# Side-chain replacements in a minibinder against Major surface protein 3

The target was Major surface protein 3 from Burkholderiaceae, possibly a single domain of it, and the binder was a 68-residue minibinder.

Target sequence: MTSDDTQKQDAQKPGAGSSQPDLESLNAALSHVDEGVKSGKIAAGAAKGLVFSLVETLGALVGDPDLPQHARSGYEGLLEAARELRAKLEH

Starting binder sequence: SEAERKEYYKLVNRMVNILERLARKDKLKITKGLSPEERERRIEKAKSEIRARFDKTEKLYKKDEDAN

The site was mostly helical. In the starting complex, binder helix 1 lay across a hydrophobic patch formed by target L26, A29, V33, L50 and L54. Its beginning met the target loop at K41 and I42, and its far end reached target D22, Y75 and the acidic loop carrying D64 and D66. Binder helix 2 followed the target helix from A46 to T57.

All structures and binding outcomes here were computed, and none was measured experimentally. Each round was made from, and compared with, the template, meaning the best design up to that point.

## Round 1: M15V

Binder M15, in the middle of helix 1, rested against target L26, A29, L50 and L54. The predicted affinity of the M15V variant came out far behind that of the starting template, and methionine stayed. No reliable bound arrangement emerged. Valine is much shorter and probably could not reach far enough into the hydrophobic patch.

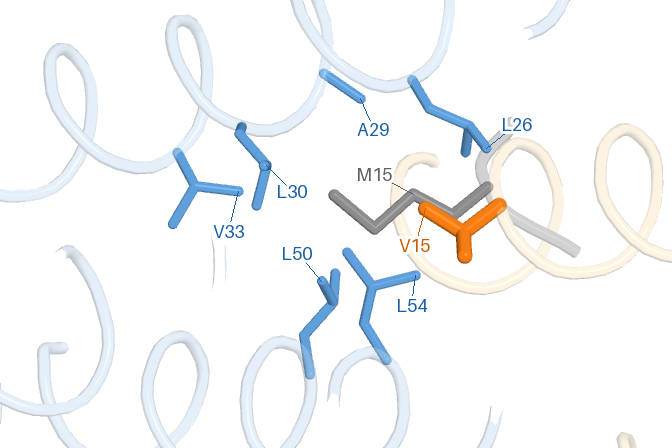
M15V beside target L26, A29, L50 and L54, with the old side chain in gray, the new one in orange and target residues in blue. Each close-up shows one of several predicted models, with close polar atoms joined by dashes; some don't hold up in repeat predictions, and the text doesn't count them.

## Round 2: M15I and L22M

Binder M15 became isoleucine, while L22, which touched target S19, D22, L23, L26 and Y75, became methionine. With both swapped in, the design ended up a stronger predicted binder and became the template.

I15 kept target L26, A29 and L50, and M22 lay against target D22 and Y75, with a backbone hydrogen bond to the latter. Binder D26 gained target P68, binder K29 hydrogen-bonded to target H70, and binder F54 reached target L54, although binder I30 lost target D64. Isoleucine may have supplied bulk that valine lacked, but neither replacement could be credited alone.

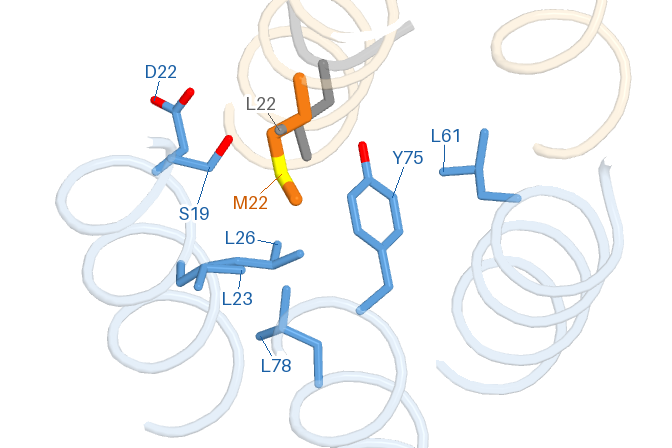
L22M among target D22, L23, L26 and Y75.

## Round 3: K29E

Binder K29, near the end of helix 1, was hydrogen-bonded to target H70. The model indicated that K29E strengthened the interface, and it was carried forward. Glutamate also bonded to H70 and additionally settled against that residue and target P68. Its shorter side chain may have fitted more closely, with a carboxylate well suited to accepting a hydrogen bond from histidine.

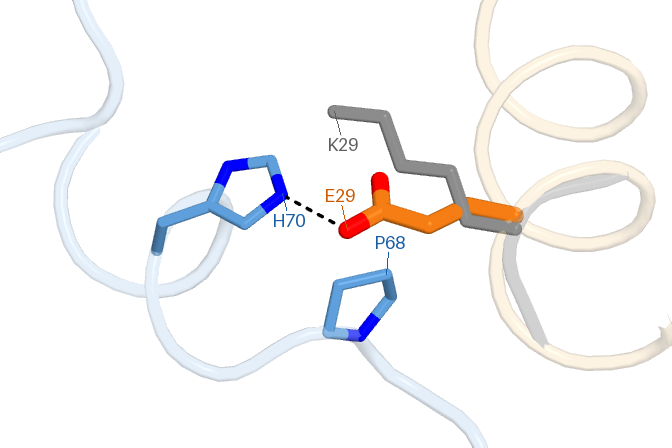
K29E next to target P68 and H70.

## Round 4: Y8R and E29Y

Binder Y8 covered target A46 and L50, while E29 engaged target P68 and H70. With Y8R and E29Y together, predicted binding suffered badly, and both were dropped. The variant could not be placed on the target with confidence. A charge on a nonpolar surface or a bulky ring in place of the carboxylate could each have been responsible.

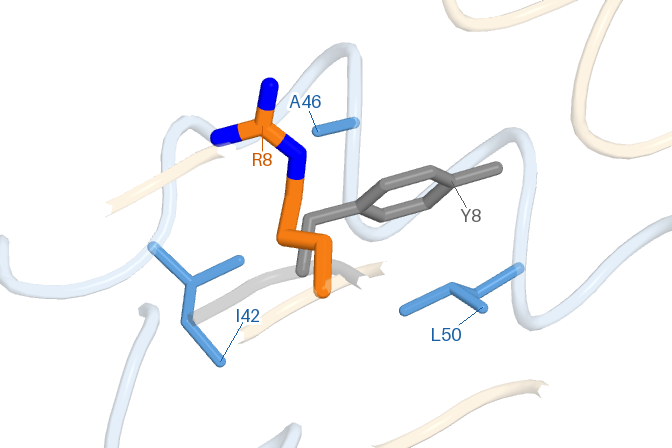
Y8R with target I42, A46 and L50.

## Round 5: I30V

Binder I30, at the end of helix 1, leaned on target D66. The computed effect of I30V on binding was about null, so the template stood. Valine touched target D66 and P68, suggesting that this loop contact did not depend on isoleucine's extra carbon.

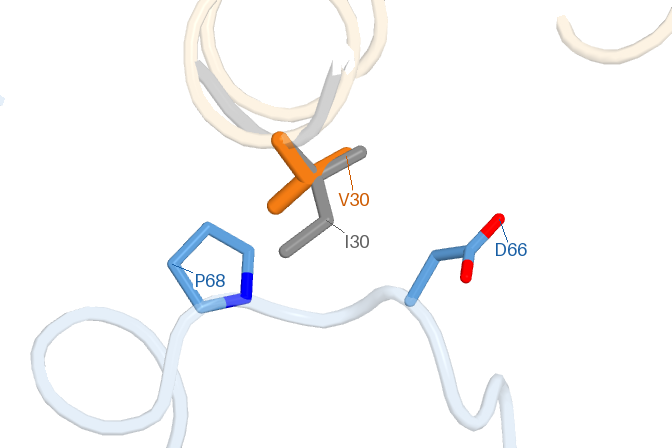
I30V beside target D66 and P68.

## Round 6: V12Y

Binder V12, on helix 1, touched target L50. The V12Y variant was predicted to be roughly equivalent to the template and was not kept. Tyrosine still met only L50, while binder F54 picked up target L50 and T57. The ring apparently had room but found little more to bury.

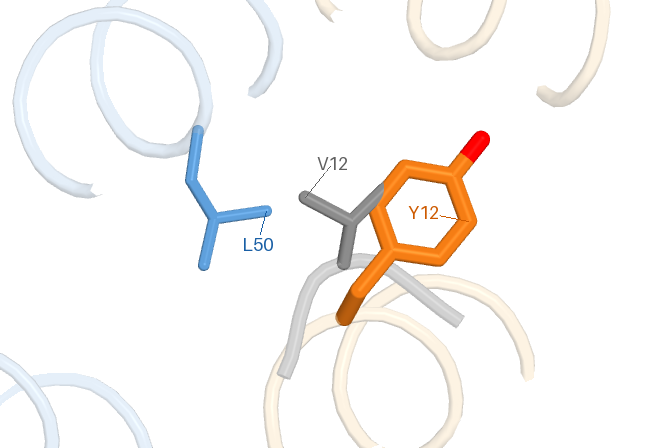
V12Y next to target L50.

## Round 7: R14E and R24E

Both replacements reversed a charge on helix 1. Binder R14 touched target A29 and hydrogen-bonded to target H32, whereas binder R24 had no consistent partner. The variant's modelled affinity came out about even with the template's, and both arginines stayed. E14 only grazed A29 and H32, and E24 remained uninvolved, so the bond to H32 was probably worth little.

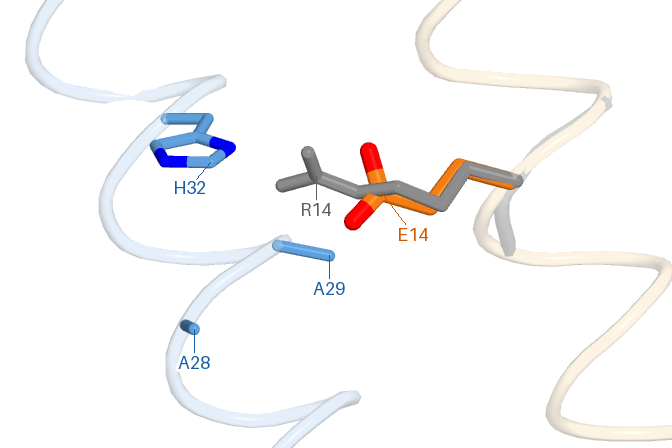
R14E near target A28, A29 and H32.

## Round 8: E4M

Binder E4, at the start of helix 1, lay against target K41. Swapping in E4M gave a stronger predicted binder, which became the template. Methionine extended along target K41, I42 and A43. A flexible nonpolar chain likely suited these residues, including the hydrocarbon stem of the lysine, better than a carboxylate did.

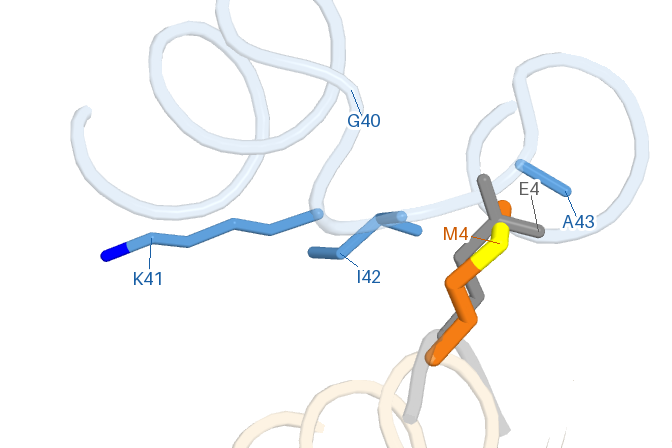
E4M alongside target K41, I42 and A43.

## Round 9: K27R, R53T and F54A

Binder K27, on helix 1, formed salt bridges with target D64 and D66. On helix 2, R53 lay against target E56 and T57 and made a backbone hydrogen bond to target S53, while binder F54 covered target S53 and L54. According to the model, the three replacements weakened the interface, and none was kept.

R27 bridged only to D64, T53 touched target S53 and hydrogen-bonded to target T57, and A54 made no lasting contact. Binder L19 and I50 lost target L54 and T57 respectively, though binder K56 gained a salt bridge to target E56. Removing the phenyl ring was a plausible cause, but this round did not isolate it.

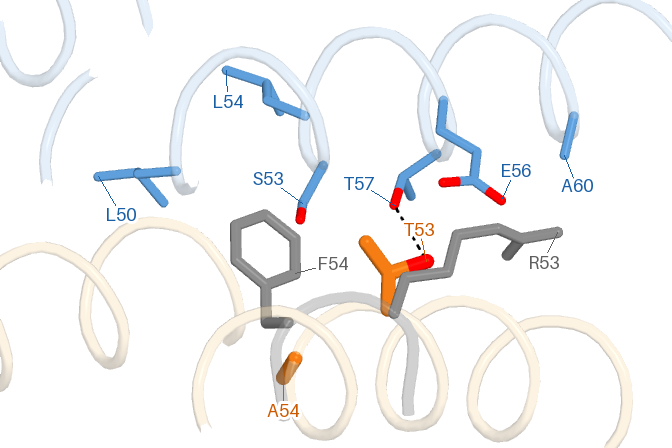
R53T and F54A opposite target S53, L54, E56 and T57.

## Round 10: L19Y

Binder L19, on helix 1, sat against target L26 and L54. Under L19Y, predicted binding suffered severely, and leucine was retained. No trustworthy complex was obtained. The likeliest explanation was that a long, rigid ring with a polar tip could not fit the space that leucine filled.

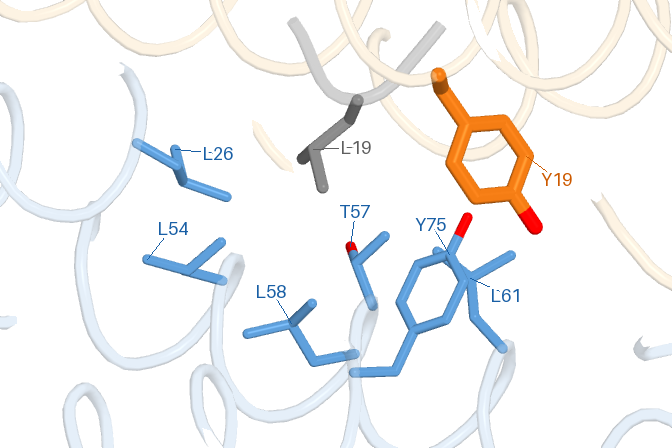
L19Y laid onto the earlier design's pose, among target L26, L54, T57, L58, L61 and Y75.

## Round 11: I30Y, F54W and Y61N

Binder I30 touched target D66, binder F54 touched target S53 and L54, and binder Y61, further along helix 2, touched target A46. The computed effect of replacing all three was strongly unfavorable, leaving the template unchanged.

Y30 stayed on D66, W54 met target L50, S53 and L54 and hydrogen-bonded to target T57, and N61 had no stable partner. Binder E29 lost its packing against target H70, and binder R53 its backbone bond to target S53. The larger rings may have shifted the binder, or the loss of Y61 may have mattered.

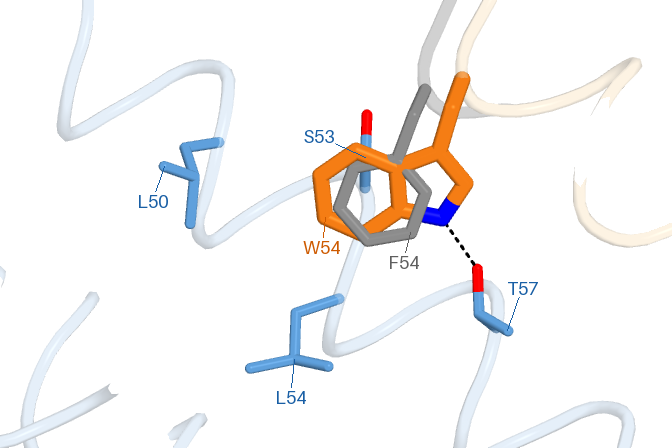
F54W with target L50, S53, L54 and T57.

## Round 12: M4Q, R14V and R53L

Binder M4 spanned target K41 to A43, R14 engaged target A29 and H32, and R53 engaged target S53, E56 and T57. Set against the template, the triple variant was a weaker predicted binder and was put aside.

Q4 kept the loop contacts and added a hydrogen bond to the backbone of target G40. V14 fell out of contact, and L53 kept E56 and T57 without the bond to S53. Burying a polar amide or removing a positive charge beside target E56 could have been costly, but the effects were not separable.

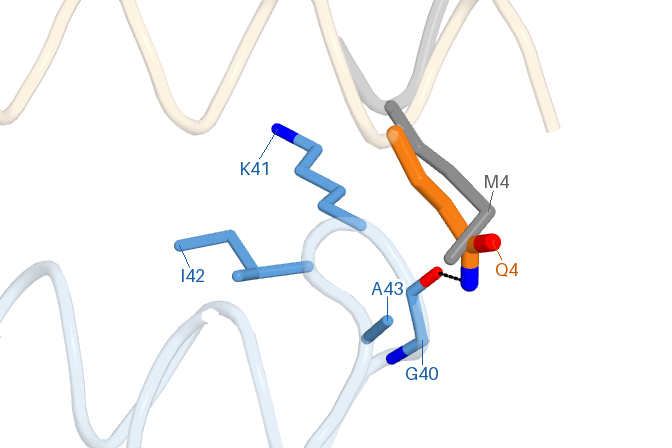
M4Q alongside target G40, K41, I42 and A43.

## Round 13: I30T

Binder I30, still resting on target D66, was replaced by a small polar residue. The expected affinity of I30T came out about level with the template's, and isoleucine stayed. Like valine, threonine touched target D66 and P68, so polarity seemed to matter little among these branched side chains.

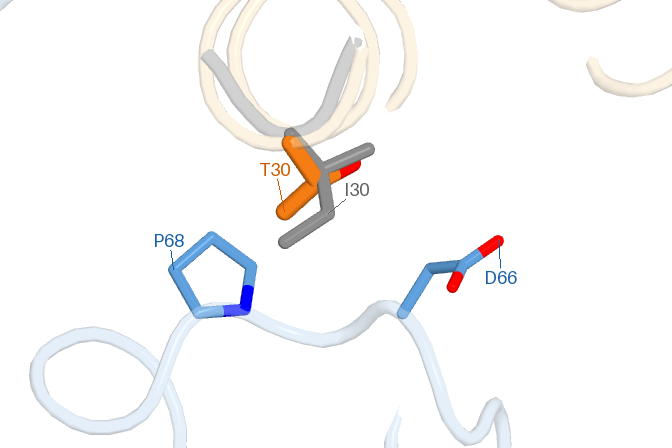
I30T beside target D66 and P68.

## Round 14: K27R

Binder K27, which bridged to target D64 and D66, was now replaced alone. With K27R swapped in, the design was predicted to bind much like the template, which was retained. Arginine paired only with D64, so a positive charge near the loop may have been enough. This pointed to the helix 2 replacements as the source of the loss in round 9.

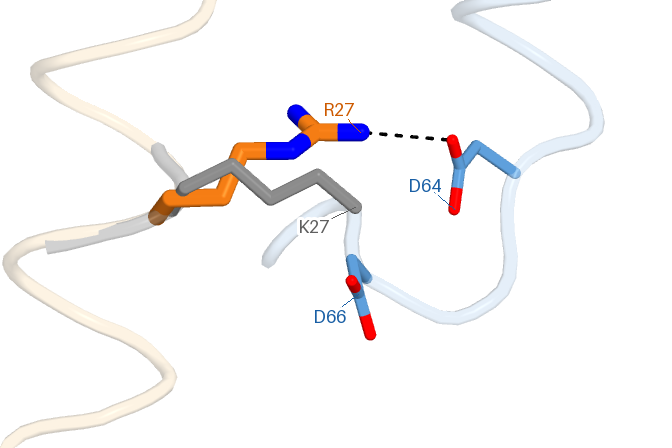
K27R facing target D64 and D66.

## Round 15: F54V

The ring of binder F54 lay over target S53 and L54. The model showed F54V weakening the interface, and phenylalanine stayed. Valine merely brushed target S53 and T57. As with alanine in round 9, the side chain was probably too short to span the gap between the helices.

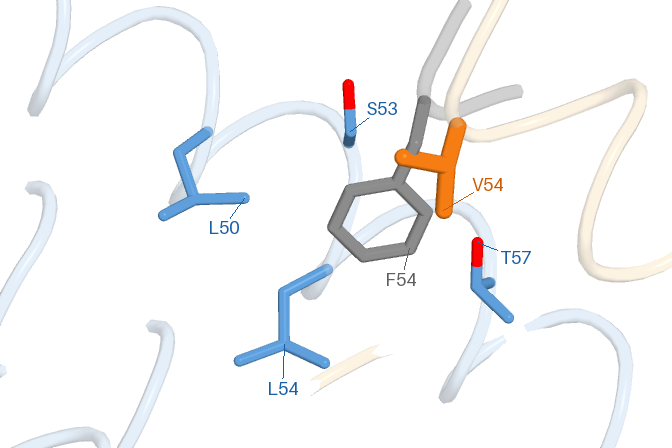
F54V opposite target L50, S53, L54 and T57.

## Round 16: E65I

Binder E65, near the end of helix 2, had no regular contact with the target. With E65I, predicted binding improved, and the variant became the template. Isoleucine settled on target A46, which binder Y61 no longer touched. Binder D64 also met target G45, and binder R14 packed against target H32. A nonpolar residue likely covered the alanine's methyl group in a way glutamate could not.

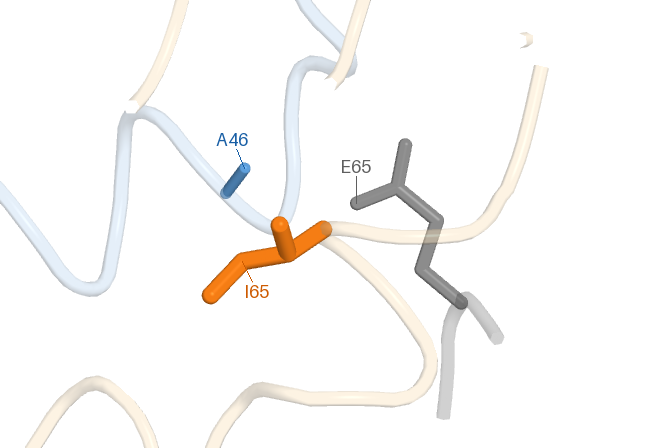
E65I near target A46, with the old binder laid onto the new pose.

## Round 17: V12R

Binder V12, whose only partner was target L50, was given a long, charged side chain. The modelled effect of V12R was essentially null, and the template stood. R12 still touched L50, while binder L19 gained target T57 and binder F54 gained target L50. Arginine's hydrocarbon stem presumably stood in for valine, leaving the charge in solvent.

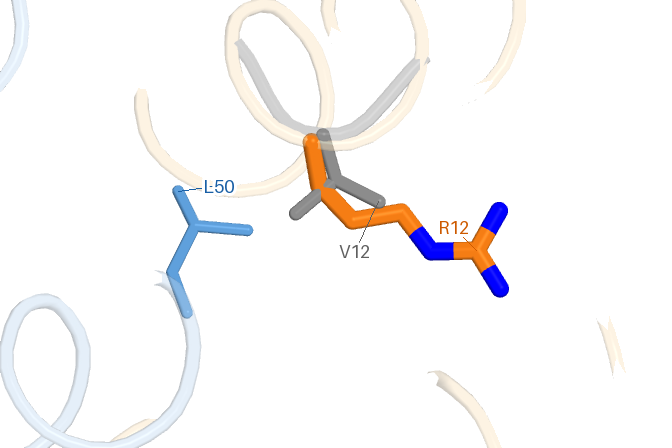
V12R next to target L50.

## Round 18: D26F

Binder D26, late in helix 1, touched target P68 and hydrogen-bonded to target Y75. The D26F variant was computed to be about as strong a binder as the template and was not adopted. The ring spread over target L61, D64, D66, L67 and P68, but the Y75 bond disappeared, as did the packing of binder E29 against target H70. The gains and losses may have cancelled.

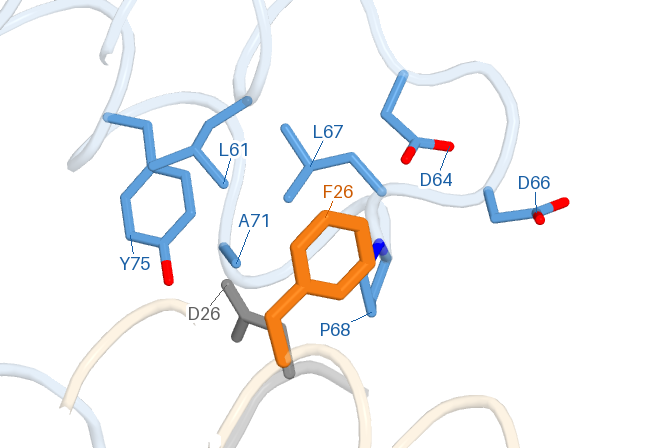
D26F among target L61, D64, D66, L67, P68 and Y75.

## Round 19: V12R, I15M and T57I

Binder V12 touched target L50, and binder I15 touched target L26, A29 and L50. On helix 2, binder T57 rested on target G49 and hydrogen-bonded to target S53. The predicted affinity of the triple variant came out ahead of the template's, and all three replacements were kept.

R12 stayed on L50, M15 additionally reached target L30 and L54, and I57 lay against target F52, S53 and E56. Binder M22 gained target L23, and binder F54 moved from target L54 to L50 and T57. Since V12R alone had made little difference, the gain probably came from deeper packing at position 15, new nonpolar contact at 57, or both.

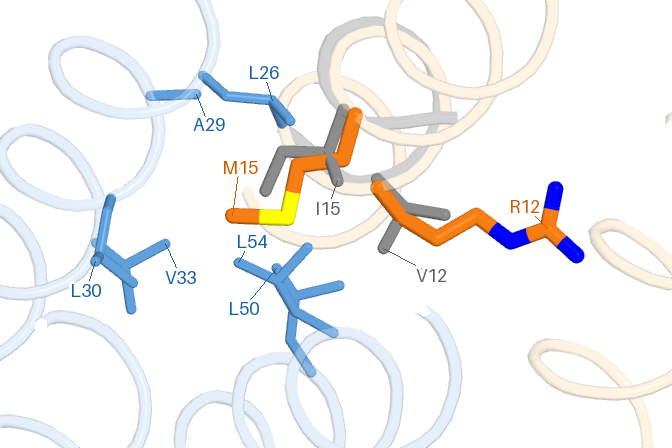
I15M and V12R with target L26, A29, L30, L50 and L54.

## The resulting design: E4M, V12R, L22M, K29E, T57I and E65I

The round 19 variant ranked highest in the series, with a confidently modelled interface and predicted binding far better than the start's. Position 15 had returned to its original methionine.

Final binder sequence: SEAMRKEYYKLRNRMVNILERMARKDKLEITKGLSPEERERRIEKAKSEIRARFDKIEKLYKKDIDAN

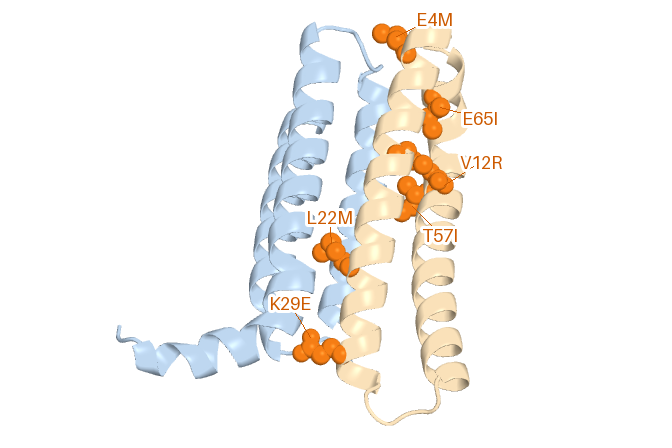
The whole final complex, with the target in pale blue, the binder in pale orange and the side chains that differ from the start as orange spheres.

## What the predictions favored

The center of the interface appeared to rest on binder positions 15, 19 and 54, around target L26, L50 and L54. The predictions favored hydrophobic side chains of the right size there: methionine or isoleucine at 15, leucine at 19 and phenylalanine at 54. Valine at 15 and tyrosine at 19 brought large predicted losses, and valine at 54 a clear one.

At the edges, single replacements supported methionine at binder position 4 for the target's K41 to A43 loop, glutamate at 29 for target P68 and H70, and isoleucine at 65 for target A46. Binder M22 and I57 belonged to improved designs but were never tested alone.

Binder position 12 accepted valine, tyrosine or arginine, 27 either lysine or arginine, and 30 isoleucine, valine or threonine. Phenylalanine at 26 and paired charge reversals at 14 and 24 also changed predicted binding little. The combinations to avoid, with individual blame unresolved, were Y8R with E29Y, R53T with F54A, I30Y with F54W and Y61N, and M4Q with R14V and R53L. Overall, the predictions favored a closely fitted hydrophobic center, nonpolar cover near target I42 and A46, and a carboxylate beside target H70.